# Swapping side chains on a minibinder for a tick Kunitz protein

The target is the BPTI/Kunitz inhibitor domain-containing protein from Amblyomma maculatum.

Target sequence: MATTILRLRTMVVILIAYSPSLPFVKGAARSHRCLSAPTVEDCSIVRLKWSFIAGTNKCEHDFVCADHLNSFESERECNSTCPPVPTLKPKPKVYNCEYYLTHLYLCRKTSLSQHYDKRRILHIILWFTHCKGSESKVYSYDIYTHKCKDWSKYSPKIPK

Starting minibinder: NLENLSDQDKKDIEEMEKVLEEVVFYLFRKIDSEKLAKELLDAYNSGDLEIGMRAAIKIIREIIKKTKDEKEKKALKAIVRTLETFLKKYLKMQ

In silico complex, binder last:
């Protein structure tokens, strides 16, 4: 009787400790990779990649050391590895020019051209083709204000 | 020249082109000079990876001189380091 009870308790402890194949995803379970703040220092190459940002409680797309533990090739991989800590509802995404400027991968094709207006002010023309959250869009970018304007309505026929 | 490149060299060039595009679009958010903006745009639209990377490096170094934010300065220096690494690798392929 006592030997059987001891063996059962030992097996339960062994099974719990010896079950590394149990899903490590149990609600709030998070990878150690999420705990290290991303950096651009002490590496040879930086890339525009996905990292979990504790301050915003979400994956963000920014330049980071390419080999950093908290860097991922896709938003999906980042979200799967570093799910948000349960809090208030996340902010909705806004698919606009400023968002596409920092998330070029959302567009099948991006290109640049120039336009000088009547005052001879340079406008950078941004061509965002087949983007998530929008059809193809053309914007003018003002380098002094760092703001976009919709350009599609006033531009000649878009060649792409 | 593409016929003389290995499969790895082609993948490396694709990475360089992707990073250059990321850098160019980033730099348009940092430039406050029409001269620099036009120089960057012309270099990128030339389609020449060496011309584009050299122009980006030059422009970033000018931005670094004016930048007061230490975090931003570190990011800009890291981008220069990346582009210089790529430029050296690209020139060896030529």
């Amino acid at each position: 009787m006592a030997t059987t009870i001891l063996r059962l308790r030992t097996m339960v402890v062994i099974l719990i400790a010896y079950s590394p194949s149990l899903p490590f995803v149990k609600g709030a379970a998070r990878s150690h990779r999420c705990l290290s703040a991303p950096t651009v220092e002490d590496c040879s190459i930086v890339r525009l990649k996905w990292s979990f940002i504790a301050g915003t409680n979400k994956c963000e797309h920014d330049f980071v050391c390419a080999d950093h533990l908290n860097s991922f090739e896709s938003e999906r991989e980042c979200n799967s590895t570093c799910p948000p800590v349960p809090t208030l509802k996340p902010k909705p995404k806004v698919y606009n020019c400023e968002y596409y400027l920092t998330h070029l991968y959302l567009c099948r094709k991006t290109s640049l051209s120039q336009h000088y207006d009547k005052r001879r002010i340079l406008h950078i023309i941004l061509w965002f083709t087949h983007c998530k959250g929008s059809e193809s869009k053309v914007y003018s970018y003002d380098i002094y204000t760092h703001k976009c304007k919709d350009w599609s309505k006033y531009s000649p026929k878009i060649p792409k | 020249n593409l016929e003389n490149l290995s499969d790895q060299d082609k993948k490396d060039i694709e990475e360089m082109e992707k990073v250059l595009e990321e850098v160019v679009f980033y730099l348009f958010r940092k430039i406050d000079s029409e001269k620099l903006a036009k120089e960057l745009l012309d270099a990128y639209n030339s389609g020449d990876l060496e011309i584009g990377m050299r122009a980006a490096i030059k422009i970033i170094r000018e931005i670094i001189k004016k930048t007061k934010d230490e975090k931003e300065k570190k990011a800009l220096k890291a981008i220069v380091r990346t582009l210089e690494t790529f430029l050296k690798k690209y020139l060896k392929m030529q």

Every structure here, and every gain, loss or tie in binding, is a computational estimate rather than a measurement.

## E34Q

The E34Q variant is predicted to bind about as well as the starting design, our first template. The swap removes a negative charge from the binder's helix 2 while keeping the side chain's size. Neither version settles into a reliable position on the target, so there are no trustworthy contacts to compare. The template stays.

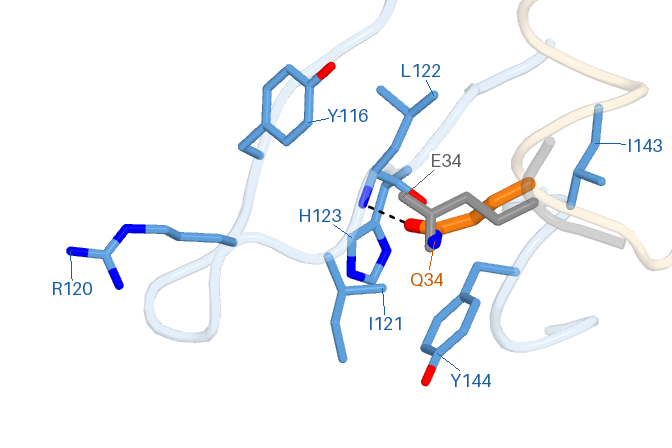
E34Q near the target's I121, L122 and Y144, with the old side chain in gray, the new one in orange and target residues in blue. Each close-up shows one of several predicted models, with close polar atoms joined by dashes; some don't hold up in repeat predictions, and the text doesn't count them.

## E22R + I31R + A37P

Our model estimates that E22R + I31R + A37P diminishes binding. The swaps reverse a charge in helix 1, put a charge in a loop and introduce proline into helix 2. Proline lacks the backbone NH that helices rely on, which may hurt, but with both complexes uncertain, no contact explains the loss. We keep the starting design.

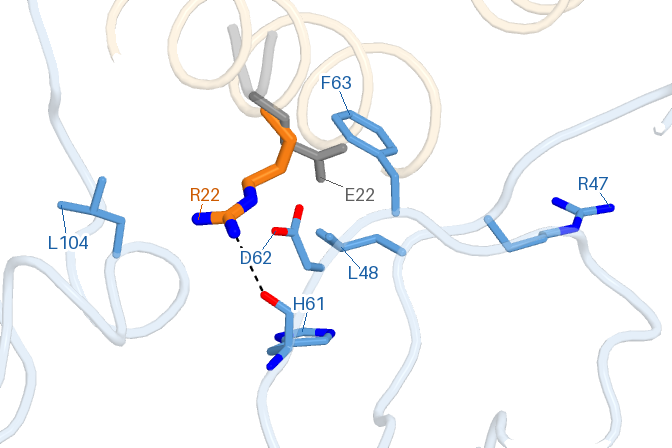
E22R beside the target's R47, L48 and F63.

## D32H + L41F + K66E

The D32H + L41F + K66E form is expected to grip the target about as tightly as the template. This design does have readable contacts. In helix 2, F41 lies against the target's L112, S113, Q114 and I124, while the loop residue H32 grazes the target's H146. E66, in helix 3, finds no lasting partner. The aromatic ring reaches a partly hydrophobic surface, but the trio brings no net gain and is left behind.

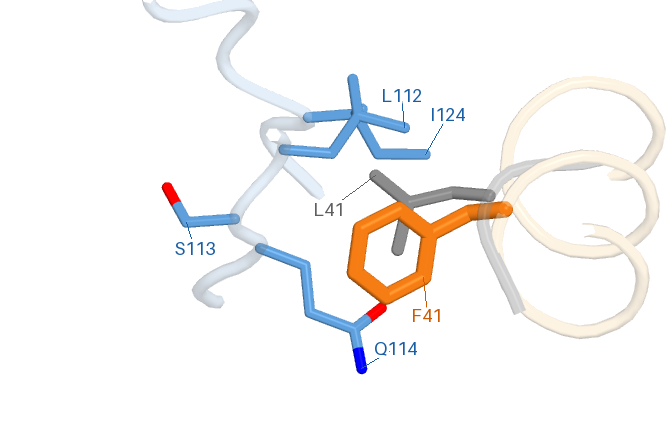
L41F with the target's L112, S113, Q114 and I124.

## V19A + L41V

Scoring V19A + L41V suggests better binding to the target. Both swaps shrink a hydrophobic side chain, and the previously uncertain complex now takes a defined shape. A19, in helix 1, rests against the target's R47, while V41, in helix 2, meets its L112, Q114 and I124.

Smaller side chains may let the helices sit closer to the target, though we cannot tell which swap matters more. This design becomes the template.

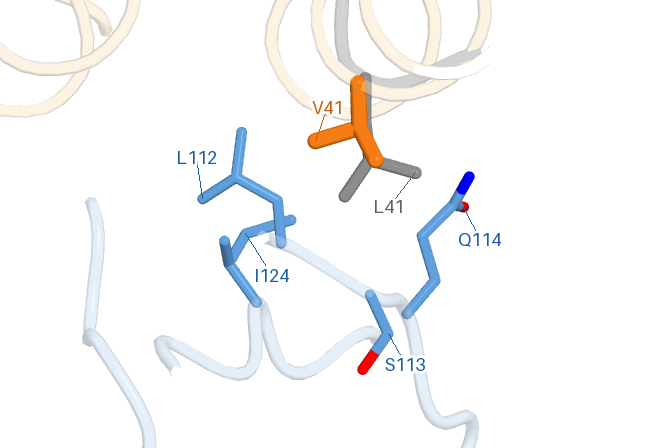
L41V with the target's L112, S113, Q114 and I124.

## F25M + N45Q

With F25M + N45Q, the complex is predicted to form less readily. In the template, F25 on helix 1 nestles among the target's L104, L112 and F128, and N45 on helix 2 hydrogen bonds to the backbone of the target's L112.

After the swaps, the binder's placement becomes uncertain. Methionine lacks the flat, rigid ring that seems to suit this hydrophobic patch, and glutamine's extra carbon could misplace the hydrogen bond. Either might be responsible, and neither is kept.

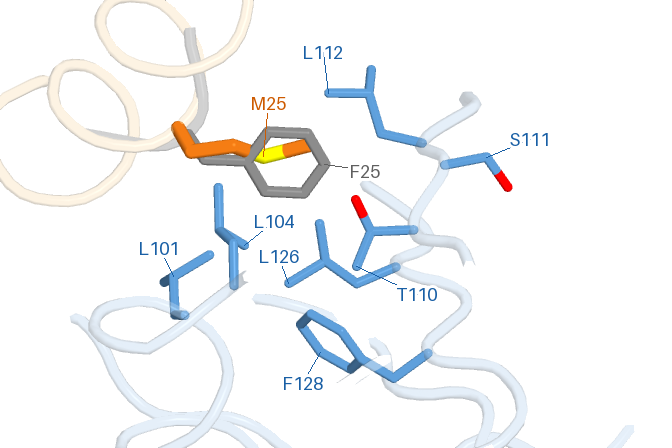
F25M among the target's L101, L104, L112 and F128.

## K18F + F28N

The K18F + F28N variant is a weaker predicted binder than the template. Both positions are in helix 1. K18 only brushes the target's R47, whereas F28 lies against its L112, I124 and Y141 and makes a backbone hydrogen bond to Y141.

The variant cannot be placed reliably. Putting a small, polar asparagine against that greasy surface is a plausible cause, although K18F may contribute. The template stands.

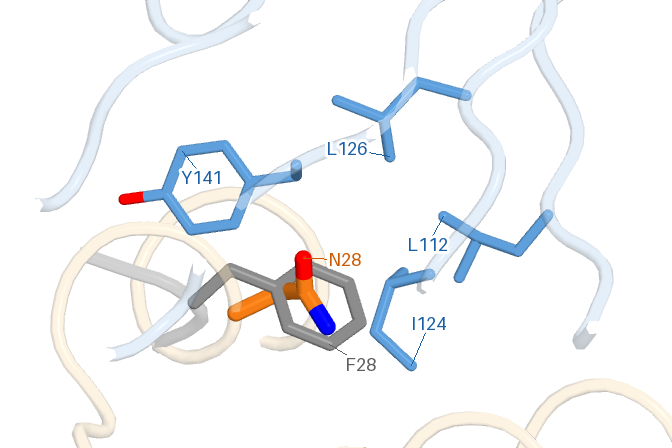
F28N, with the variant overlaid on the earlier design's pose, near the target's L112, I124 and Y141.

## D42G

Our model estimates that D42G weakens binding. D42, in helix 2, hydrogen bonds to the target's Q114, and glycine makes no consistent contact in its place. Elsewhere, the binder's Y44 gains a hydrogen bond to the target's backbone at T110, while the binder's E34 loses one at L122.

This lone swap suggests that the aspartate is useful, through its bond to Q114, because glycine tends to loosen helices, or both. D42 stays.

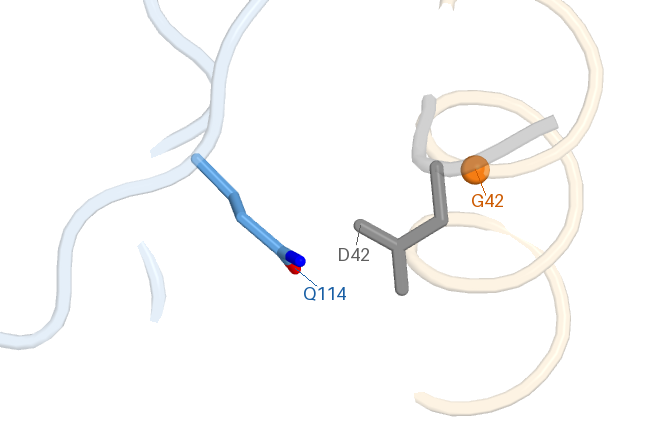
D42G next to the target's Q114.

## A37W + R81L + F86V

The A37W + R81L + F86V form is predicted to grip the target far less tightly. In the template, A37 in helix 2 sits against the target's I143. In helix 4, R81 hydrogen bonds to the target's backbone at V40 and C43 and leans on its S44, while F86 covers its I45.

The variant has no dependable binding position. Tryptophan may crowd the space alanine occupied, leucine's side chain cannot hydrogen bond, and valine has less reach than phenylalanine. We cannot divide the blame, and all three are dropped.

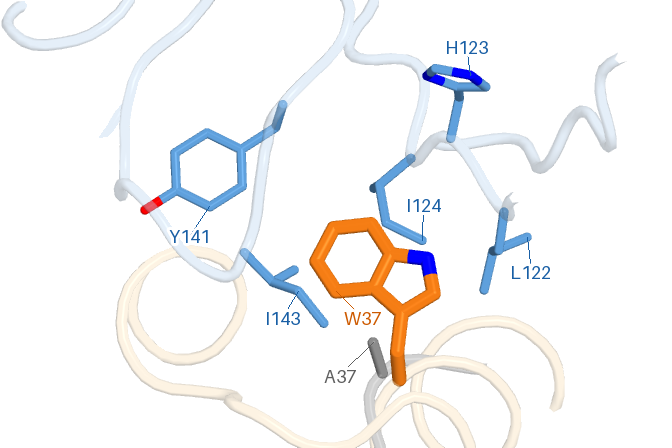
A37W, with the variant overlaid on the earlier design's pose, near the target's I124, Y141 and I143.

## E15Y + D32Q + E34K

Scoring E15Y + D32Q + E34K suggests poorer binding. In helix 1, E15 forms a salt bridge with the target's R47. Tyrosine still touches and hydrogen bonds to that arginine, but without the charge pairing. In the loop, D32's faint contact with the target's I143 and Y144 disappears. In helix 2, E34 touches the target's L122 and hydrogen bonds to its backbone, whereas K34 rests on its Y144.

The binder's E21 also loses the target's L104 and T110, and its F25 loses L112. The missing salt bridge may matter, but the disturbance is too widespread to pin on one swap. The template is unchanged.

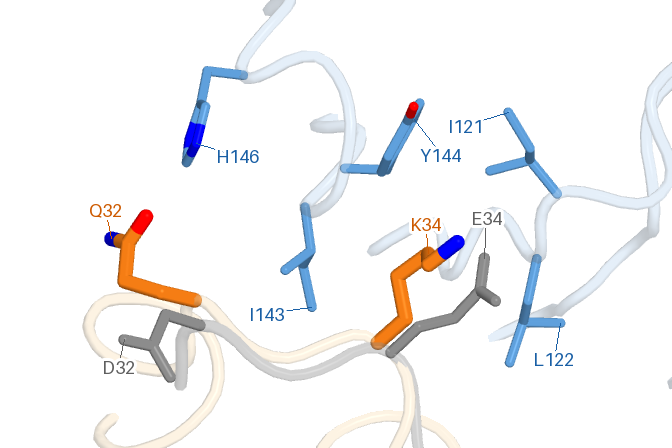
E34K and D32Q near the target's I121, L122, I143, Y144 and H146.

## K74D

Upon K74D, the modelled complex forms less readily. K74, in helix 4, lies along the target's E41 and forms a salt bridge with it. Aspartate is shorter and carries the same charge as that glutamate, so attraction probably turns to repulsion. The binder's position becomes uncertain, and we keep the lysine.

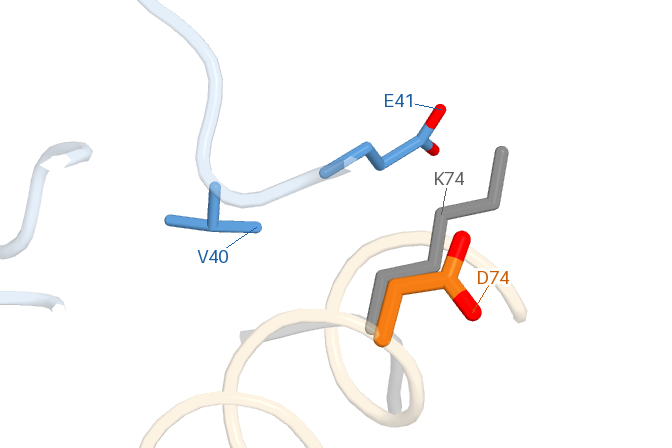
K74D near the target's V40 and E41.

## A75I

The A75I variant is a stronger predicted binder than the template. Alanine at this helix 4 position hardly reaches the target's V40, while isoleucine fits against both its V40 and F63. The larger, branched side chain appears to fill unused hydrophobic space. With no other swap involved, the gain belongs to A75I, which joins the template.

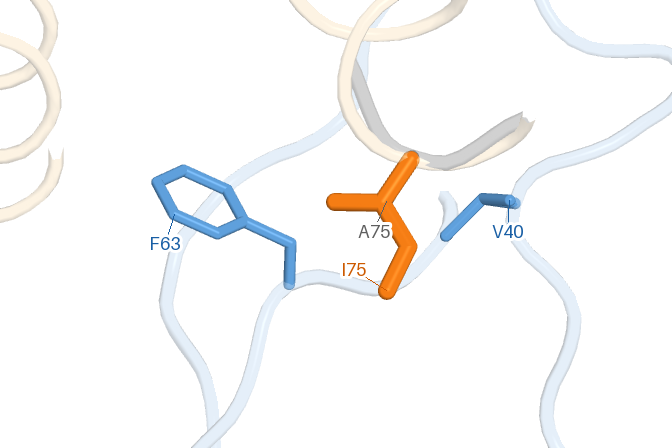
A75I with the target's V40 and F63.

## E22D + F28L + F86Y

Our model estimates that E22D + F28L + F86Y boosts binding. In helix 1, D22 still touches the target's L48 but gives up E22's hydrogen bond to that residue's backbone and its salt bridge with the target's R47. L28 retains the backbone hydrogen bond to the target's Y141, without F28's close fit against L112, I124 and Y141. In helix 4, Y86 covers the target's I45, as F86 did.

These contacts do not explain the gain. All three swaps preserve their side chain's general character, and they enter the template together.

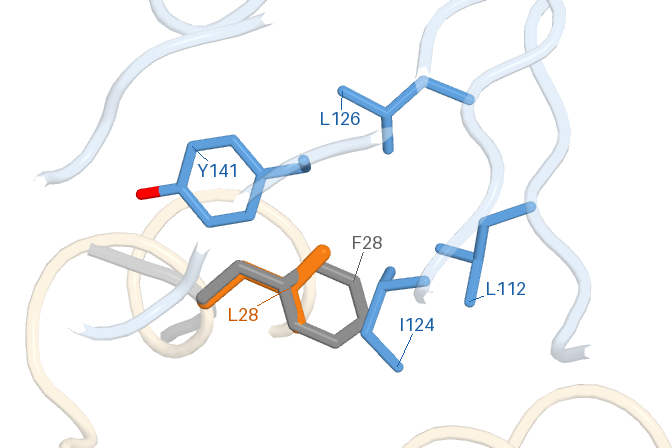
F28L near the target's L112, I124 and Y141.

## A78P

The A78P form is expected to grip the target less tightly. Proline touches the target's V40 and V46 just as alanine does, but its neighbours on helix 4 shift. The binder's I75 loses the target's V40 and F63, and its R81 no longer leans on S44, although its Y86 picks up R47. Proline probably distorts the helix, at a cost to the surrounding contacts. A78 stays.

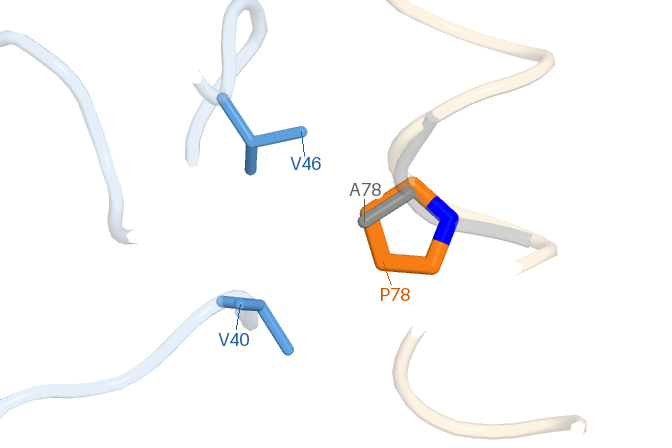
A78P with the target's V40 and V46.

## E21D

Scoring E21D suggests better binding to the target. E21, in helix 1, rests against the target's L104 and hydrogen bonds to its T110. The shorter aspartate loses that bond and only skims L104.

The contacts alone do not account for the improvement. Perhaps drawing a charge back from a hydrophobic surface is worth more than the hydrogen bond. E21D is carried forward.

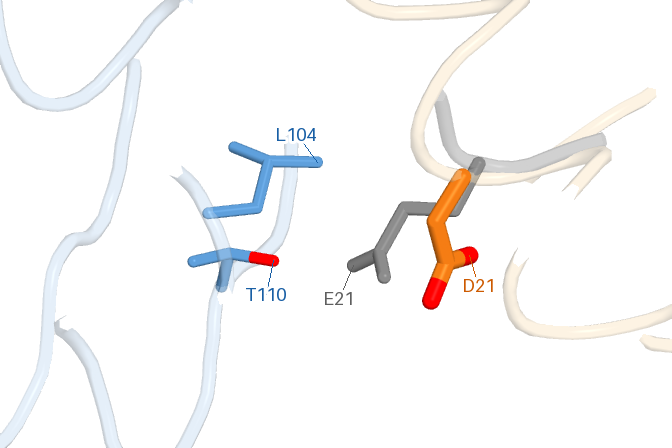
E21D near the target's L104 and T110.

## K18R + V41H

With K18R + V41H, the complex is predicted to form less readily. In helix 1, K18 makes only glancing contact with the target's R47, but R18 brings its positive charge close to it. In helix 2, V41 touches the target's L112 and Q114, while H41 touches L112 and I124.

The binder's D22 gains a salt bridge with the target's R47, its L28 trades I124 for I143, and its E34 picks up I121. Meanwhile, the binder's F25 loses the target's L101 and F128. Charge repulsion and a looser fit around F25 could each outweigh the new contacts. Neither swap is kept.

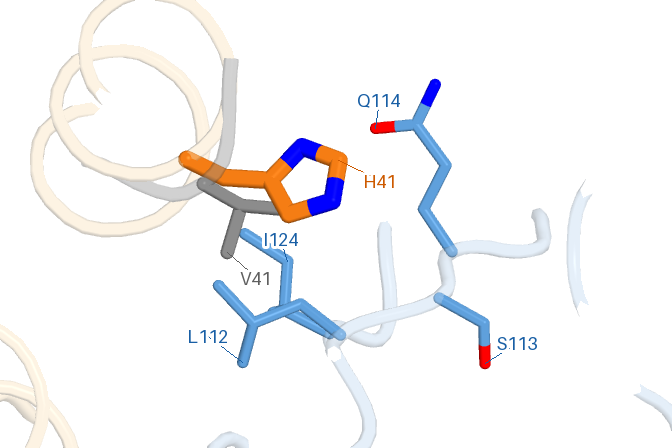
V41H with the target's L112, S113, Q114 and I124.

## The resulting design

The best design carries V19A + E21D + E22D + F28L + L41V + A75I + F86Y. It is predicted to bind far better than the starting design, with a confidently modelled interface.

Final minibinder: NLENLSDQDKKDIEEMEKALDDVVFYLLRKIDSEKLAKELVDAYNSGDLEIGMRAAIKIIREIIKKTKDEKEKKILKAIVRTLETYLKKYLKMQ

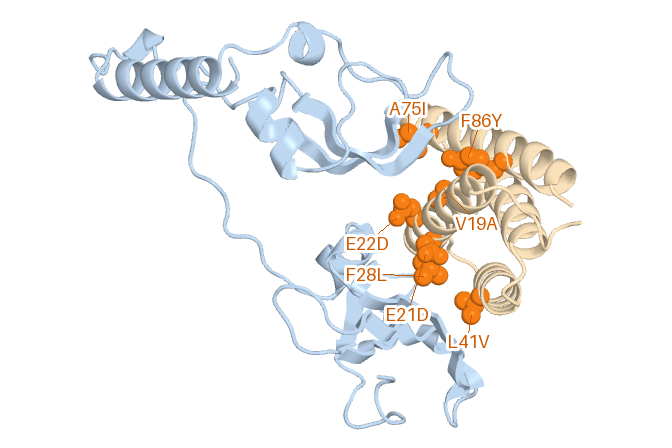
The whole final complex, with the target in pale blue, the binder in pale orange and side chains that differ from the start as orange spheres.

## What this target wants

The predictions favor hydrophobic side chains on two target surfaces. On the first, the binder's aromatic F25 meets L101, L104, L112 and F128, while its L28, V41 and Y44 gather around L112. In the final model, its L28 also reaches I124, and its small A37 meets I143. On the second, the binder's V23, Y26, I75 and I79 surround F63, its I75 and A78 cover V40, and its T82, T85 and Y86 line I45. The clearest case for added bulk is isoleucine at binder position 75.

Around these surfaces, the predictions favor matched polar partners: the binder's acidic E15 opposite the target's R47, its basic K74 opposite E41, and its D42 bonding to Q114. The binder's N45 and R81 supply hydrogen bonds to the target's backbone. At binder position 21, aspartate is preferred to glutamate despite making less contact.

The firmest things to avoid, each tested alone, are an acid at binder position 74, glycine at 42 and proline at 78. Combined swaps more tentatively favor small side chains at binder positions 19 and 41 and an aromatic ring at 86. They also caution against losing the ring at 25, a polar residue at 28, bulk at 37, and arginine close to the target's R47.